The binder, an antibody Fv, covers a patch of a phage tail protein from Acetobacteraceae: a short helix, neighbouring loops and several strands, where acidic side chains lie beside hydrophobic ones. All structures and outcomes here are computed, and none comes from an assay.

Target: MSINDAGLASASIGGIQQNVIAGSIKITQPGKNRERIATMQGLSPYAKVTYTFGKLSLTVQWVPGTSVTDLLSETDFTVELTTMDGRTFTFLECSFDKPYDVSIDEAQSELELTFNQLIES

Starting binder: VH: QVQLQESGPGLVKPSQTLSLTCTVSAYSVTKIRKMNWIRQHPGKGLEWIGYINDKVLTRYNPSLKSRVTISRDTSKNQFSLKLSSVTAADTAVYYCARTLHRKNSLSWGQGTTLTVSS VL: DIQMTQSPSSLSASVGDRVTITCRASQNIVIVLAWYQQKPGKVPKPLIYSATNLHSGVPSRFSGSGSGTDFTLTISSLQPEDVATYFCHQNFRLPQTFGAGTKLELK

Numbering is sequential along each chain, not by antibody convention. Each trial is compared with the template, the best design so far.

## Trial 1

What do heavy-chain R102G and light-chain L94M do?

Prediction: Binding is predicted to improve greatly, and both swaps enter the template. In CDR-H3, R102 forms a salt bridge with target E93, which glycine hardly reaches. In CDR-L3, L94 grazes target G14–I16, while M94 has no steady contact. Heavy-chain N104 now hydrogen-bonds to target E93, and heavy-chain R33 pairs with target D76. Removing arginine's bulk may let the loops settle, though neither swap is tested alone.

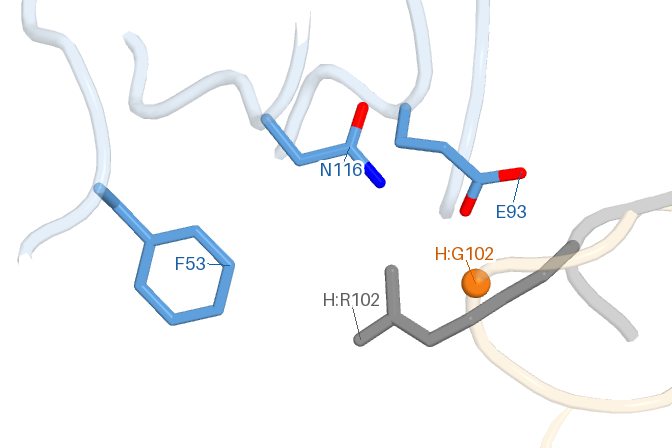
Heavy-chain R102G near target F53, E93 and N116, with the old side chain gray, the new one orange and target residues blue. Dashes in these pictures mark polar contacts in a single prediction; the discussion ignores those that don't recur across predictions.

## Trial 2

What follows from heavy-chain L57F/H101Y/N104Q?

Prediction: Computed binding goes up, and the template takes all three. In CDR-H2, F57 lies against target D70, S73 and E74, as leucine did. H101 only brushed target D76, whereas Y101 also meets F53, E93 and N116. Q104 rests against target E93 without asparagine's hydrogen bond, and the heavy-chain G102 backbone now supplies one. Broader aromatic packing plausibly helps, but the credit cannot be divided.

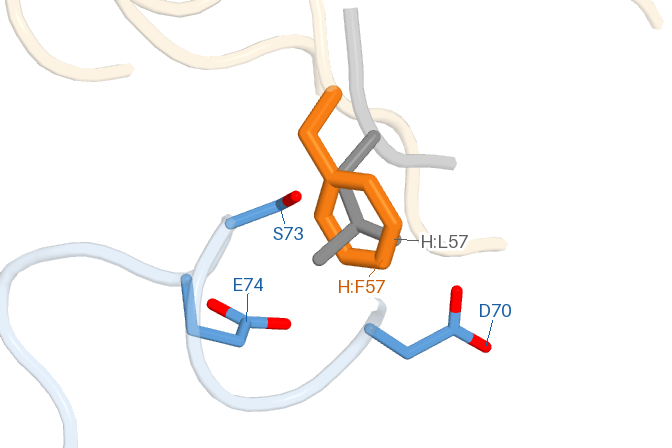
Heavy-chain L57F beside target D70, S73 and E74.

## Trial 3

How does heavy-chain D54E/Q104E with light-chain R93E fare?

Prediction: Predicted binding is far weaker, and no reliable pose emerges. D54 barely reached target T75, but Q104 adjoined target E93 and R93 formed a salt bridge with target E80. Glutamates facing those acids would probably be repelled.

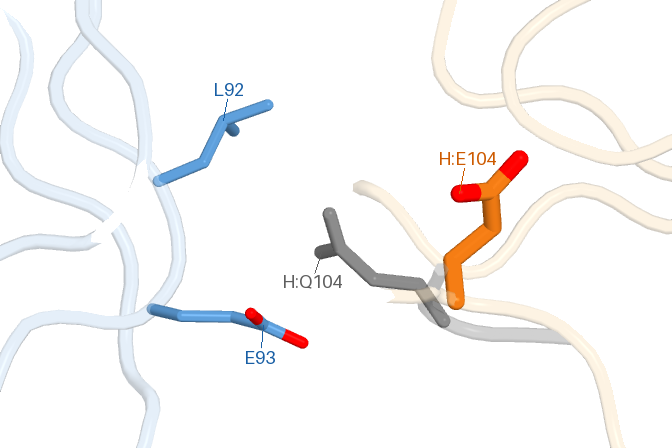
Heavy-chain Q104E near target L92 and E93, with the variant laid onto the earlier pose.

## Trial 4

What happens with heavy-chain I32P and light-chain I31F?

Prediction: The pair is predicted to impair binding severely, leaving the pose uncertain. I32 had no lasting target contact, while I31 sat against target I119. Proline might distort CDR-H1, or phenylalanine might fit poorly in CDR-L1.

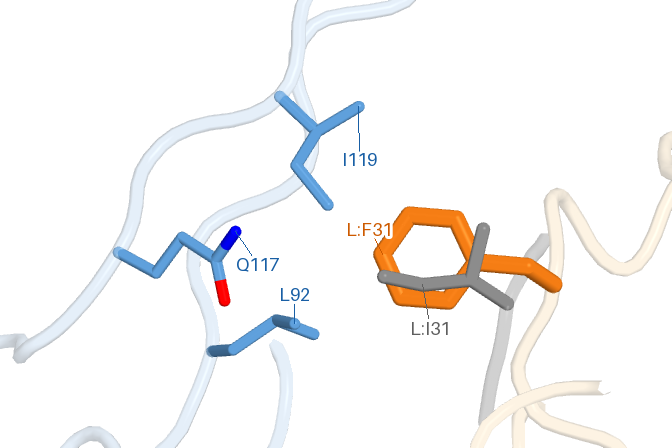
Light-chain I31F near target L92, Q117 and I119.

## Trial 5

What about light-chain I31F/N53S?

Prediction: Computed binding goes down sharply, again without a dependable pose. N53, in CDR-L2, had no steady contact to lose. Suspicion therefore falls on replacing the branched isoleucine beside target I119 with a larger, flat ring.

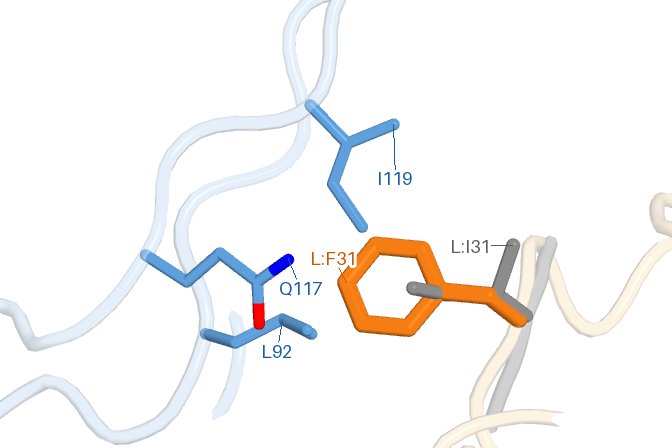
Light-chain I31F near target L92, Q117 and I119, with the variant laid onto the earlier pose.

## Trial 6

Does light-chain P95L change anything?

Prediction: Predicted binding is improved, and L95 joins the template. Neither proline nor leucine steadily touches the target. Nearby, the light-chain F92 backbone gains a hydrogen bond to target T78, and light-chain R93 settles against target G15. The effect seems indirect, perhaps because CDR-L3 is freed from proline's backbone constraint.

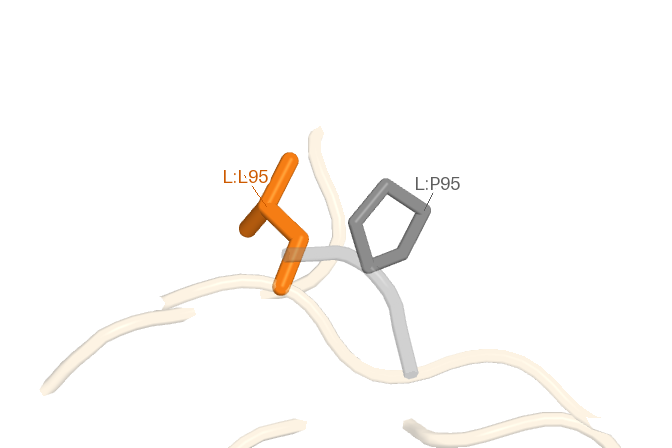
Light-chain P95L, with no target residue close enough to draw.

## Trial 7

What is the effect of light-chain I31F/R93S?

Prediction: Predicted binding is reduced. F31 keeps isoleucine's contact with target I119, but S93 only skims target G14 and G15, losing the salt bridge to E80. The link between heavy-chain R33 and target D76 also disappears. Either swap could contribute.

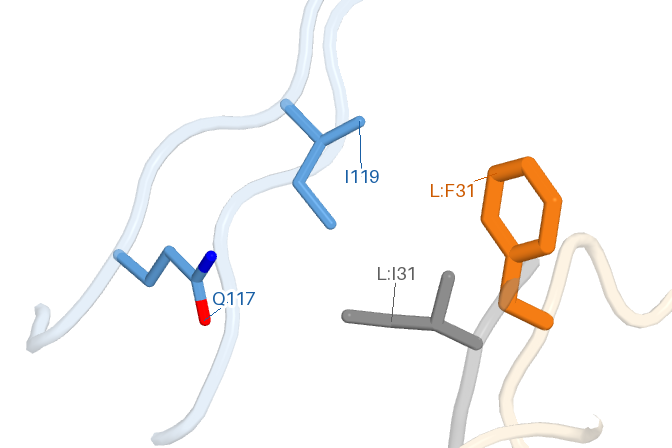
Light-chain I31F beside target Q117 and I119.

## Trial 8

How does light-chain V32L/R93S compare?

Prediction: Computed binding is essentially unchanged, and the template stays. Leucine at 32, in CDR-L1, meets target L92 as valine did. S93 gives up the bridge to target E80, while light-chain M94 gains a backbone hydrogen bond with target G14 and packs against I16 and L71. These contacts may offset the loss.

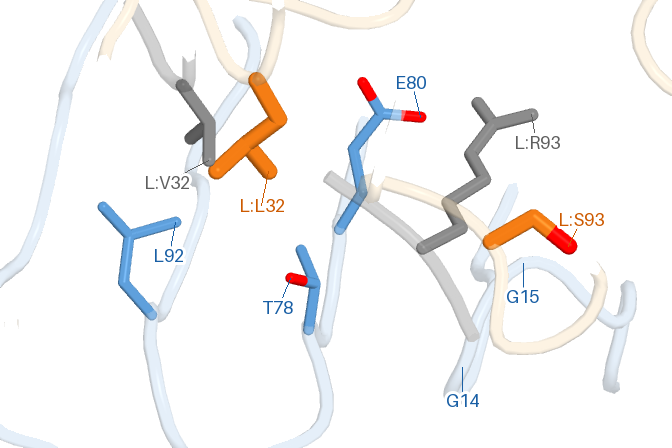
Light-chain V32L/R93S near target G14, G15, T78, E80 and L92.

## Trial 9

What does light-chain V30S do?

Prediction: This swap is predicted to impair binding greatly. Valine, in CDR-L1, nestles against target T90 and I119. Serine hydrogen-bonds to T90 but loses that packing, and heavy-chain R33 and Y101 let go of target D76. A polar bond appears to be a poor substitute for hydrophobic cover here.

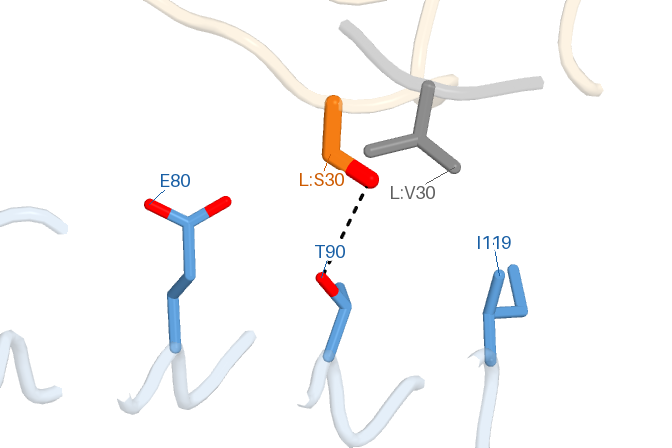
Light-chain V30S near target E80, T90 and I119.

## Trial 10

What comes of heavy-chain N53D/G102K?

Prediction: Predicted binding is much weaker, with no trustworthy pose. In CDR-H2, N53 hydrogen-bonded to target T75 and the S73 backbone. Aspartate lacks its amide donor and brings negative charge to an acidic surface. Lysine restores bulk where the G102 backbone bonded to target E93. Either could be disruptive.

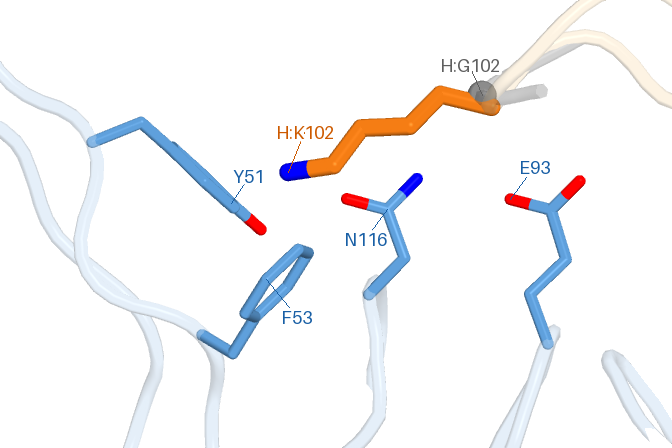
Heavy-chain G102K near target Y51, F53, E93 and N116, with the variant laid onto the earlier pose.

## Trial 11

How does light-chain V32L fare alone?

Prediction: Computed binding goes down. Position 32 still touches target L92, but light-chain F92 no longer does, so the longer side chain may crowd its neighbour. Since V32L/R93S was neutral, the cost seems to depend on the surrounding residues.

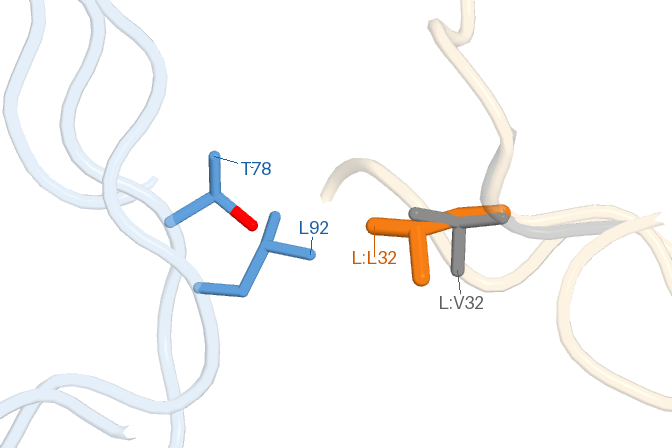
Light-chain V32L beside target T78 and L92.

## Trial 12

What results from heavy-chain N53H/Q104F?

Prediction: Predicted binding is greatly reduced, and the pose is unresolved. Rings replace two amides: N53, which bonded to target S73 and T75, and Q104, which lay against target E93. They may be too bulky for these polar sites, though their effects are not separated.

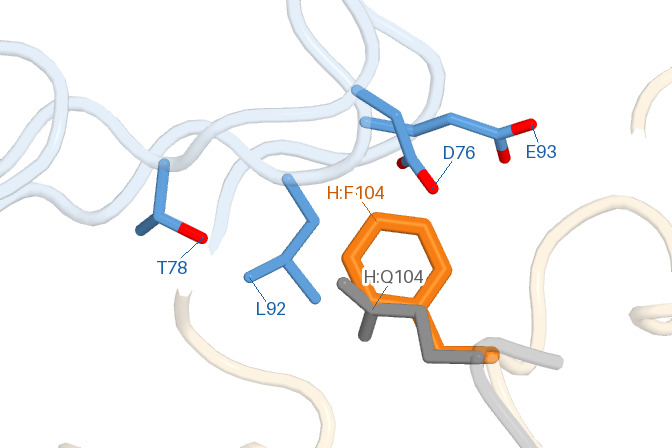
Heavy-chain Q104F near target D76, T78, L92 and E93.

## Trial 13

Does heavy-chain K103M matter?

Prediction: Predicted binding is about the same, so the template keeps lysine. Both side chains only graze target E93, suggesting that charge at this CDR-H3 position contributes little.

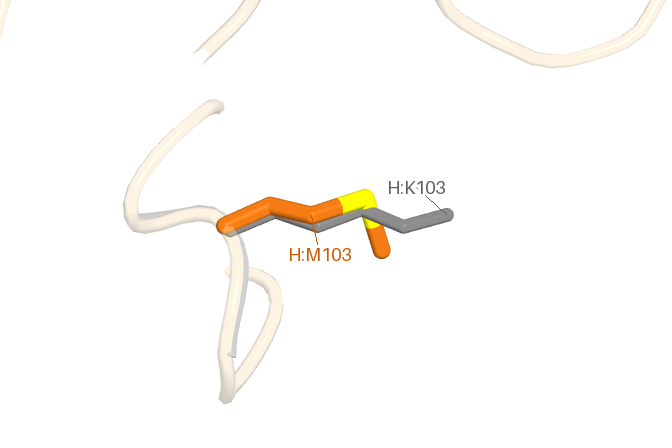
Heavy-chain K103M, with no target residue close enough to draw.

## Trial 14

What happens with light-chain R93Q?

Prediction: Predicted binding is weaker. Neutral glutamine loses the salt bridge to target E80 and scarcely reaches G15. Light-chain F92 also loses its hydrogen bond to target T78 and its contact with T90. Arginine probably helps anchor CDR-L3, although trial 8 suggests its loss can be offset.

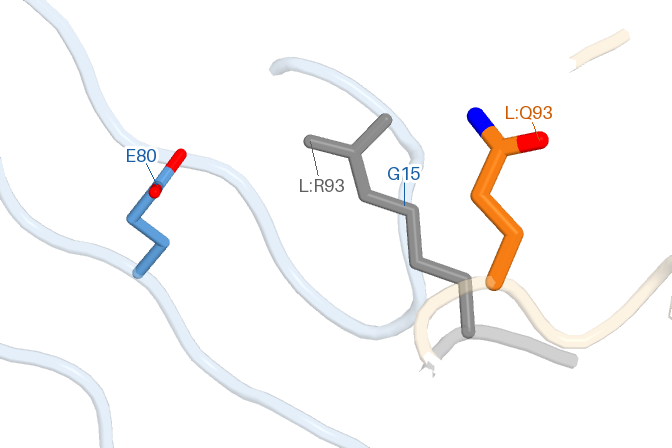
Light-chain R93Q near target G15 and E80.

## Trial 15

How does heavy-chain M35L with light-chain I31F/V32L perform?

Prediction: The combination is predicted to impair binding. Position 35 makes no steady contact either way, and position 32 stays on target L92. F31 reaches beyond target I119 to T90 and L92, but light-chain V30 loses I119 and the light-chain F92 backbone loses target T78. The larger side chains may displace useful contacts.

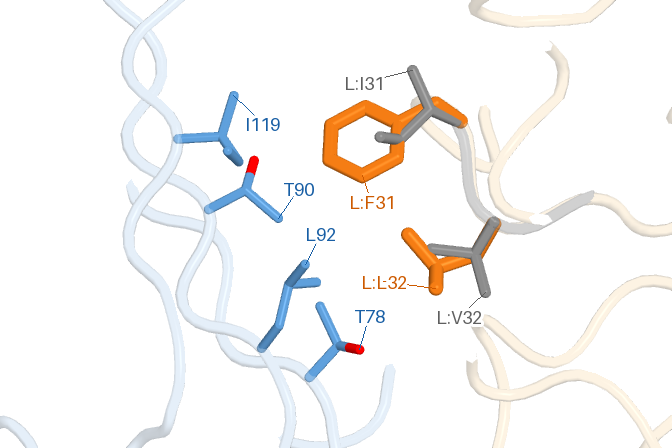
Light-chain I31F/V32L near target T78, T90, L92 and I119, with the old binder laid onto the new pose.

## What the target wants

The best design is the template from trial 6, carrying heavy-chain L57F/H101Y/R102G/N104Q and light-chain L94M/P95L. Its modelled interface is confident, and its predicted binding is far stronger than at the start.

Final binder: VH: QVQLQESGPGLVKPSQTLSLTCTVSAYSVTKIRKMNWIRQHPGKGLEWIGYINDKVFTRYNPSLKSRVTISRDTSKNQFSLKLSSVTAADTAVYYCARTLYGKQSLSWGQGTTLTVSS VL: DIQMTQSPSSLSASVGDRVTITCRASQNIVIVLAWYQQKPGKVPKPLIYSATNLHSGVPSRFSGSGSGTDFTLTISSLQPEDVATYFCHQNFRMLQTFGAGTKLELK

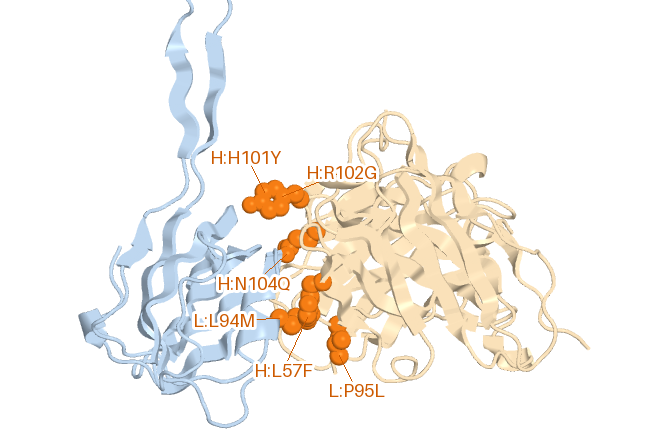
The final complex, with the target pale blue, the binder pale orange and side chains that differ from the start as orange spheres.

The predictions favor meeting the target's acids with well-placed positive charges: heavy-chain R33 at D76, heavy-chain R59 at E74 and light-chain R93 at E80. Around target E93, they instead favor aromatic Y101, small G102 and neutral Q104 on the heavy chain. Heavy-chain N53 hydrogen-bonds to target S73 and T75, while heavy-chain F57 covers the helix. Several of these preferences rest on grouped swaps or modelled contacts alone.

The target's T90, L92 and I119 patch appears to suit branched hydrophobic residues at light-chain 30–32, supported by light-chain F92, with leucine preferred to proline at light-chain 95. The predictions discourage serine at light-chain 30, extra bulk at light-chain 31 or 32, and new negative charges facing the target's acids.